Substitutions in a nanobody against an Aliivibrio HPt domain

Our target is an HPt domain-containing protein from Aliivibrio. The site we are looking at is made of helices, and it offers a mixture of hydrophobic, polar and acidic side chains.

Here is the target sequence: MINIEMLDDMFGGDKEITQQLFELYLEENATTGDIILTQYESNDLSALFHTSHTLSGALGNLCEMDILPKIKEIEAAAKTENTPNKETIDTVIEGLNKIKEQMRNHLSS

And here is the starting nanobody: QLQLVESGGGLVQAGGSMRLSCAASRNIILFAMGWHRQAPGKQRELVAKISGSITNYADSVKGRFTISRDNTKNTVYLQMNSLKVEDTAVYYCAADVSLLGIEYWGQGTQVTVSS

Modelled complex:
Amino acid sequence: MINIEMLDDMFGGDKEITQQLFELYLEENATTGDIILTQYESNDLSALFHTSHTLSGALGNLCEMDILPKIKEIEAAAKTENTPNKETIDTVIEGLNKIKEQMRNHLSS
Amino acid sequence: QLQLVESGGGLVQAGGSMRLSCAASRNIILFAMGWHRQAPGKQRELVAKISGSITNYADSVKGRFTISRDNTKNTVYLQMNSLKVEDTAVYYCAADVSLLGIEYWGQGTQVTVSS
């Protein structure tokens, strides 16, 4: 999950910055979980590496702490041309859905 | 999605001036904004970038070109003075939020400098 208090503190309590970052993230990552699943099912490890690398960077910068290690597992496996565990893929996809819900709830409060 | 639309390009004589505009479809305050150019047969190169109040320029245009932005109009400008034939290129507006790995590009506008 995103540590929203830490993220707000990084921007000096300017909640409008956090809101705009969440809006942009949601717009760009609405289907990232589906993209990861497709890349996994087609064994497209080069694409999976790129997607997981970019996602890891973005969520790390947003103070995400729970699923980030699992995303890094996918990235590391794909980097060395190994297929990640299905359980790790499923955990990440479920986590991405929860992160989207966290952001949507924050934007509506 | 952020849309970027360039305008202001065209034909100009060497030594002349031209101002390019880039209109964004939404607020650009979080974005680093830039101008890139691509001459025929060459790779696209950064010309100028503005992030907050910090500006950077390619050595080939320093002192001749000025990037600026008006956040209230969601618009970025490139003022080009003392134009040279080698400035002939398609000029592209770009926007990025590096924290999120997000990057957007305009369609480009042709600038042709004649001797």

Every structure and binding outcome here is computed, and none is measured. Residues are numbered sequentially along each chain, with no antibody scheme. We go through a ranked series of mutants, each made from the running best and compared with it. At first that is the starting nanobody, which cannot be placed on the target with confidence.

We begin in the binder's CDR1 loop with R26N. Without a reliable pose, we cannot say what Arg26 touches. The R26N variant is predicted to bind the target worse. Its placement is also uncertain, so although a long, positive side chain has become short and neutral, no contact explains the loss.

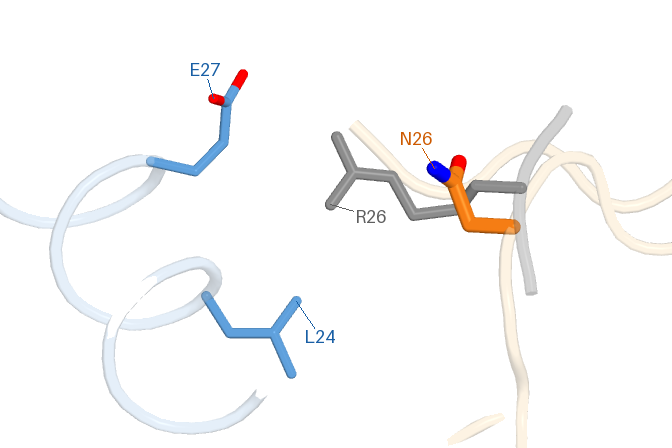
R26N beside target Leu24 and Glu27, with the old side chain gray, the new one orange and target residues blue. These views use one predicted model apiece and draw its polar contacts as dashes; only those that persist from model to model count as bonds in the text.

Over in CDR3, L99N puts a polar amide in place of Leu99, whose partners are likewise undefined. Following L99N, this binder is expected to bind less tightly. No clear pose emerges, and we can only guess that the hydrophobic side chain is missed.

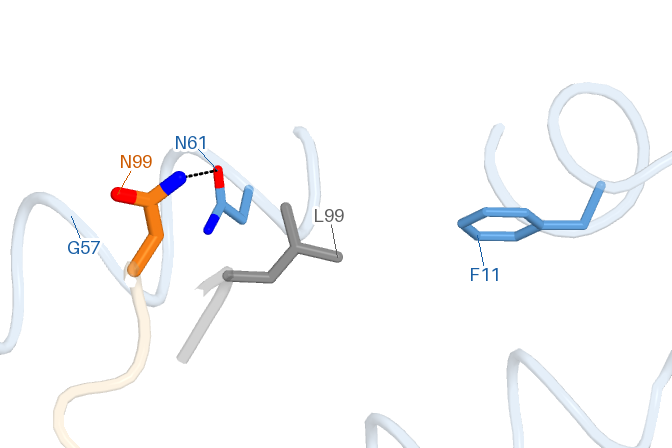
L99N, with target Phe11, Gly57 and Asn61.

Next door, L100I swaps Leu100, also without assignable contacts, for its isomer. What this does to predicted binding is reduce it. The complex remains unsettled. Isoleucine is similarly hydrophobic but branches nearer the backbone, so shape may matter here.

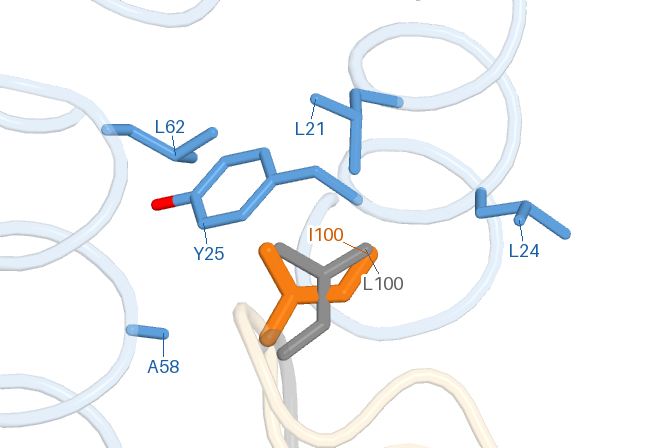
L100I among target Leu21, Leu24, Tyr25, Ala58 and Leu62.

Still on the starting sequence, with the partners of Leu99 unknown, L99D introduces a negative charge. The likely effect is that binding gets weaker. Again we have no trustworthy contacts, though aspartate, like asparagine, may be too polar for this position.

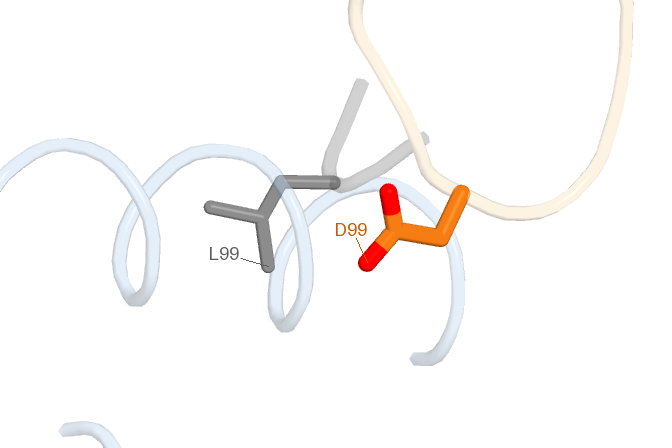
L99D, with the old binder laid onto the new pose and no target residue near enough to draw.

V97N replaces Val97, a CDR3 residue with no established contacts, with asparagine. Under V97N, the predicted affinity moves sharply upward. The nanobody now takes a confident pose, with its Asn97 against target Leu24. That contact hardly explains so large a gain; perhaps asparagine, which tolerates more backbone conformations than valine, lets the loop adopt a suitable shape. This mutant becomes the running best.

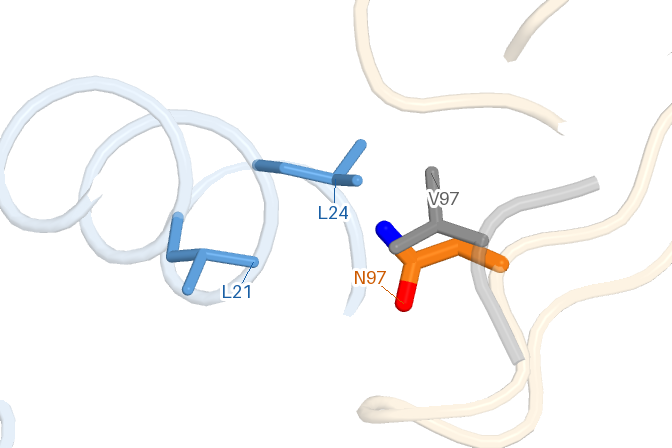
V97N next to target Leu21 and Leu24.

L99A shortens binder Leu99, which in this pose lies against target Phe11, Leu21 and Asn61 and makes a backbone hydrogen bond to that asparagine. The L99A variant is predicted to bind far worse. The pose becomes unreliable, plausibly because a methyl group cannot cover the surface that leucine buries.

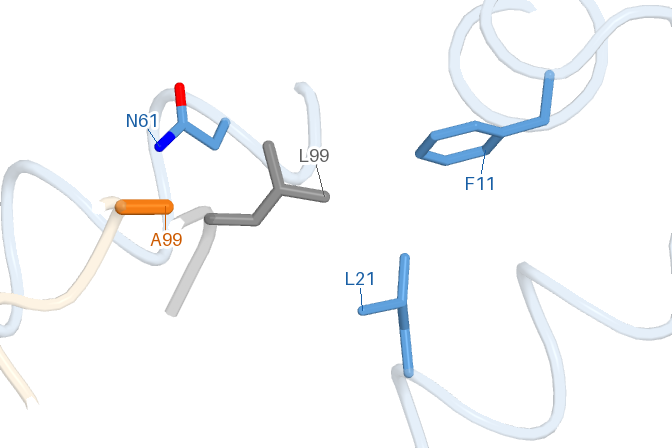
L99A laid onto the earlier design's pose, with target Phe11, Leu21 and Asn61.

G101Y adds an aromatic ring at Gly101 of CDR3, which only grazes target Thr54. Following G101Y, the binder is expected to bind about as tightly as the running best. The tyrosine rests on target Thr54 and Gly57, but the added contact may be offset by losing glycine's flexibility. Touching more of the target need not help, and we keep the glycine.

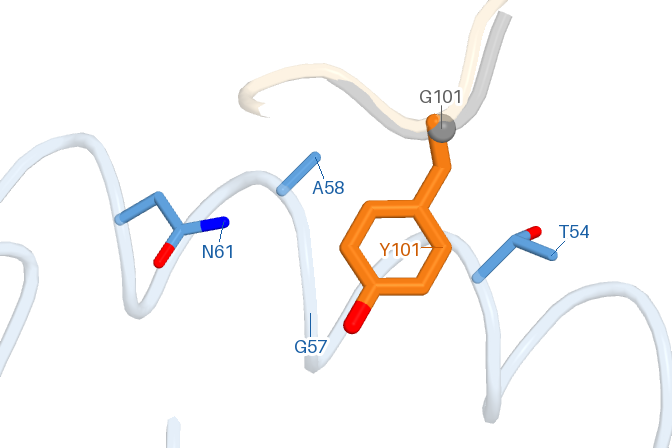
G101Y, with target Thr54, Gly57, Ala58 and Asn61.

L100M changes binder Leu100, which nestles among target Leu21, Leu24, Tyr25 and Leu62. What this substitution does to modelled binding is reduce it greatly. The mutant has no dependable placement. Methionine is hydrophobic too, but unbranched and more flexible, which suggests that this patch prefers leucine's compact, forked end.

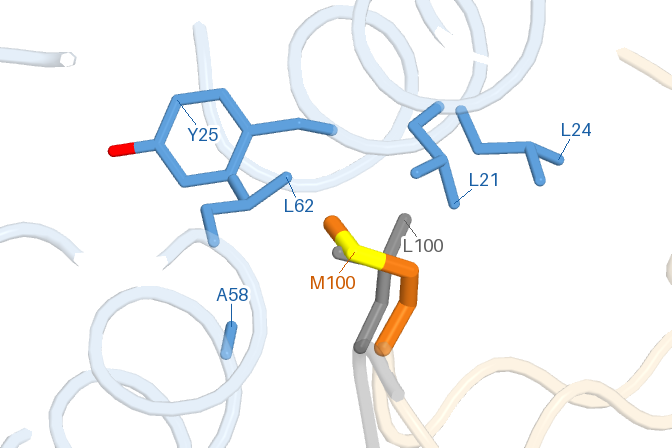
L100M among target Leu21, Leu24, Tyr25, Ala58 and Leu62.

I102L moves the branch point of Ile102, a CDR3 residue lying against target Leu24 and Glu28. The predicted effect is that binding gets stronger. Leu102 has the same partners, while binder Gln1 loses a backbone hydrogen bond to target Glu27 and binder Asn97 eases away from target Leu24. The contacts do not explain the gain, though leucine may fit with less strain. We carry I102L forward alongside V97N.

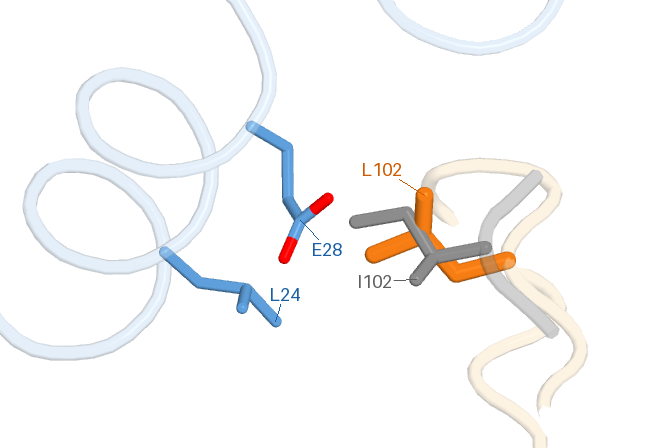
I102L against target Leu24 and Glu28.

Back in CDR1, N27Q lengthens binder Asn27, which just brushes target Gln20. Under N27Q, the computed affinity moves downward. Glutamine makes the same faint contact, so the extra reach adds nothing visible and the cause of the loss is unclear. Asn27 stays.

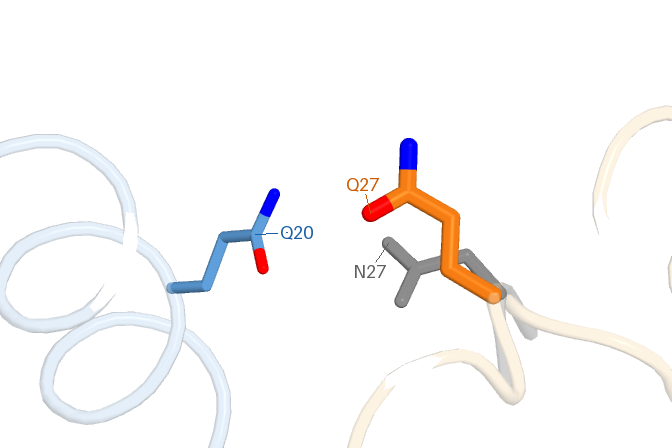
N27Q near target Gln20.

N97W puts tryptophan in place of binder Asn97, now only lightly in touch with target Leu21 and Leu24. The N97W variant is predicted to bind much worse. It cannot be positioned reliably, and the large ring may crowd the interface or distort the loop. A residue that makes little contact is not necessarily free to change.

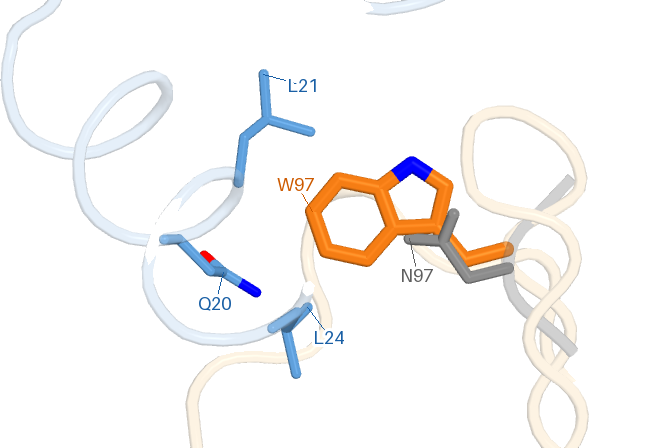
N97W, with target Gln20, Leu21 and Leu24.

Y104K changes Tyr104, at the end of CDR3, which hydrogen bonds to target Glu28. Following Y104K, this binder is expected to bind more tightly. Lys104 forms a salt bridge with that glutamate, and binder Leu2 gains a backbone hydrogen bond to it as well. A positive charge probably suits this acidic spot better than a neutral hydroxyl does. Y104K joins the running best.

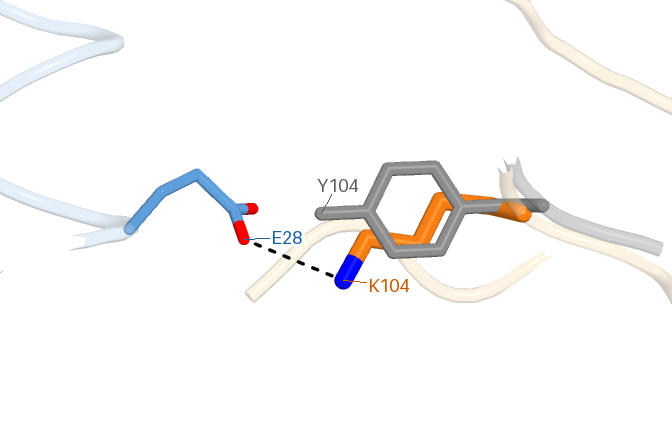
Y104K beside target Glu28.

L102R places a positive charge nearby, replacing binder Leu102, which sits against target Leu24 and Glu28. What this does to predicted binding is reduce it severely. No convincing pose remains. Arginine could in principle pair with the glutamate, but this position seems to need a compact hydrophobic group against target Leu24.

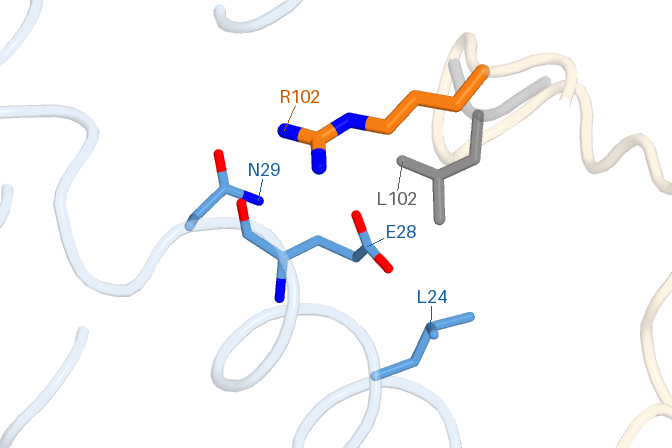
L102R laid onto the earlier design's pose, with target Leu24, Glu28 and Asn29.

R26H alters Arg26 in CDR1, which lies along target Leu24 and forms a salt bridge with target Glu27. The expected effect is that binding gets much weaker. His26 touches and hydrogen bonds to that glutamate, and binder Gln1 regains its backbone hydrogen bond there, but the salt bridge and the leucine contact are gone. Histidine, shorter and mostly neutral, apparently cannot replace arginine's combination of reach and charge.

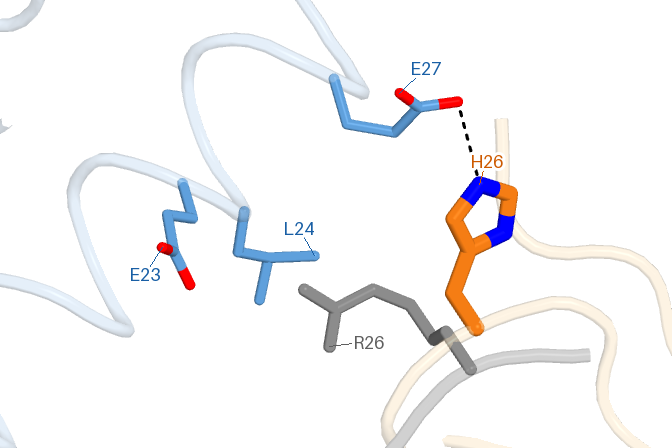
R26H, with target Glu23, Leu24 and Glu27.

L100Y brings an aromatic ring to where binder Leu100 meets target Leu21, Leu24, Tyr25 and Leu62. Under L100Y, the modelled affinity moves steeply downward. Confidence in the pose is lost, perhaps because a long, flat tyrosine does not fit the space that leucine occupies.

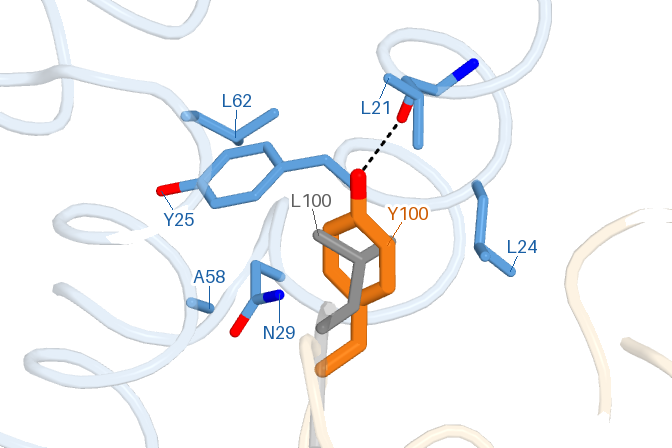
L100Y among target Leu21, Leu24, Tyr25, Asn29, Ala58 and Leu62.

L100H offers the same hydrophobic cluster a smaller, more polar ring in place of Leu100. The L100H variant is predicted to bind far worse than the running best. Its placement is doubtful too. Histidine lacks leucine's shape, and burying its nitrogens without partners would probably be costly.

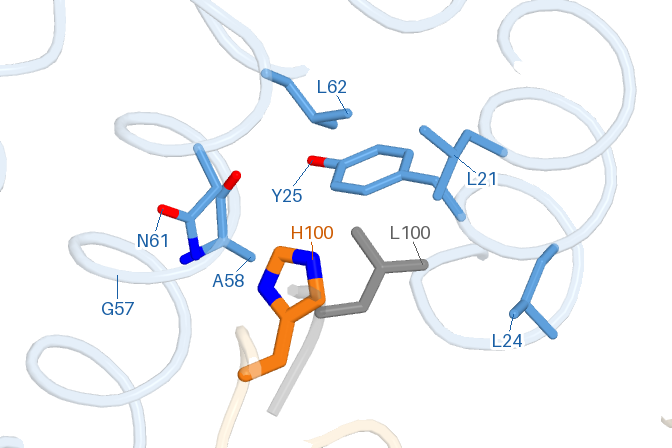
L100H laid onto the earlier design's pose, with target Leu21, Leu24, Tyr25, Gly57, Ala58, Asn61 and Leu62.

L99A now comes up in a binder that also carries I102L and Y104K, with Leu99 still against target Phe11, Leu21 and Asn61. Following L99A, this binder is expected to bind much less tightly. This time the pose holds, and Ala99 keeps the backbone hydrogen bond to target Asn61 while losing the packing. That points to the leucine side chain as the important contribution.

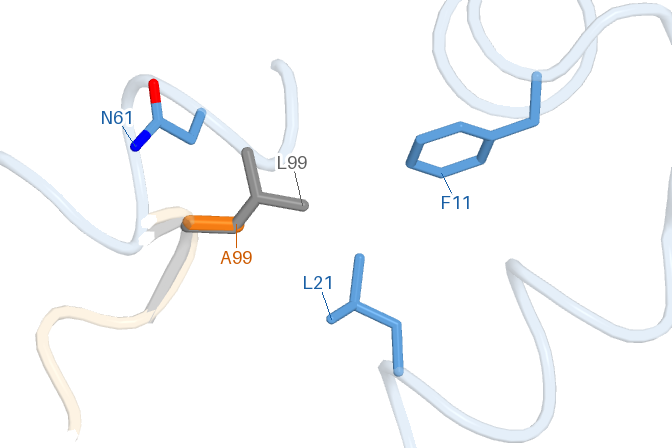
L99A, with target Phe11, Leu21 and Asn61.

L100T puts threonine in place of binder Leu100, amid target Leu21, Leu24, Tyr25 and Leu62. What this does to computed binding is reduce it drastically. We get no reliable complex. Threonine is shorter, carries a hydroxyl and branches early like isoleucine, so it presumably fills the patch poorly.

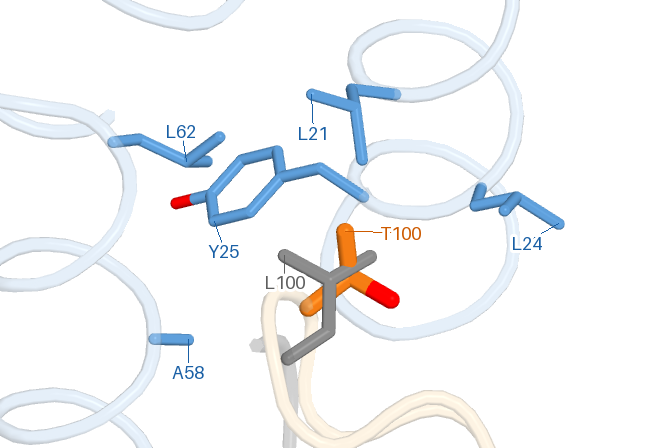
L100T among target Leu21, Leu24, Tyr25, Ala58 and Leu62.

N97V restores the starting valine where binder Asn97 skims target Leu21 and Leu24. The predicted effect is that binding gets far weaker. Valine touches those residues just as lightly, but elsewhere binder Leu100 loses its packing with target Tyr25, binder Leu102 its packing with target Leu24, and binder Leu2 its backbone hydrogen bond to target Glu28. This supports the idea that Asn97 acts indirectly, by helping to position its neighbours.

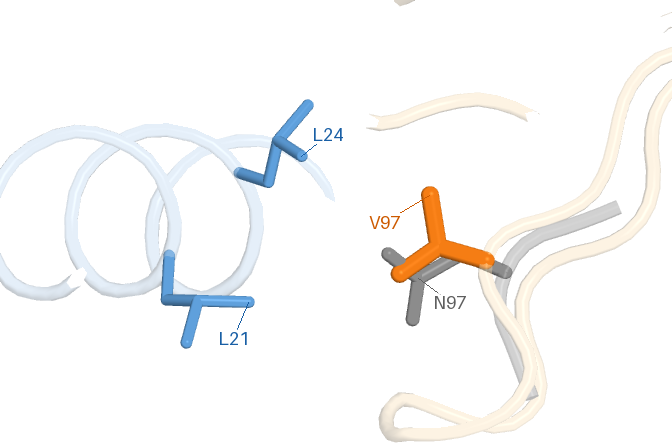
N97V next to target Leu21 and Leu24.

The best design overall is therefore V97N+I102L+Y104K, which has a confidently modelled interface and is predicted to bind far better than the start.

Here is its sequence: QLQLVESGGGLVQAGGSMRLSCAASRNIILFAMGWHRQAPGKQRELVAKISGSITNYADSVKGRFTISRDNTKNTVYLQMNSLKVEDTAVYYCAADNSLLGLEKWGQGTQVTVSS

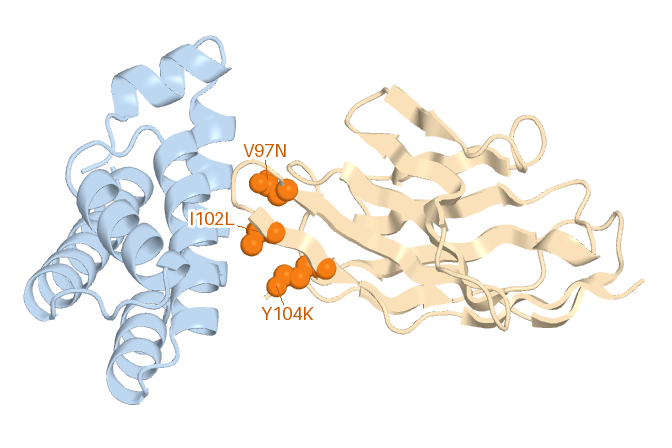
The whole final complex, with the target pale blue, the binder pale orange and the side chains of V97N+I102L+Y104K as orange spheres.

So what does this target want from a binder? The predictions favor leucines in CDR3 against the hydrophobic face of its helices. Binder Leu99 covers target Phe11, Leu21 and Asn61, with a backbone hydrogen bond to that asparagine. Binder Leu100 fits among target Leu21, Leu24, Tyr25 and Leu62, and binder Leu102 lies on target Leu24 and Glu28. From CDR1, Leu30 rests on target Gln20 and Leu21, and Phe31 on target Leu24, although no mutant tests either.

Beside that hydrophobic centre, the predictions favor long, positive side chains facing the glutamates: binder Arg26 for target Glu27, and binder Lys104 for target Glu28, which the nanobody's Gln1 and Leu2 also contact. They favor asparagine at binder position 97, probably for the shape of the loop, and at binder position 27, where it hydrogen bonds to target Gln20 in the final model. Binder position 101 accepts glycine or tyrosine about equally.

What the predictions advise against in the binder is shrinking Leu99 or making it polar, putting valine or tryptophan at 97, trading Arg26 for a shorter, largely neutral residue, or bringing arginine to 102 just because a glutamate is near. Above all, they favor leaving Leu100 alone, since even isoleucine and methionine fall short there. On this surface, the shape of a hydrophobic side chain appears to matter as much as its hydrophobicity.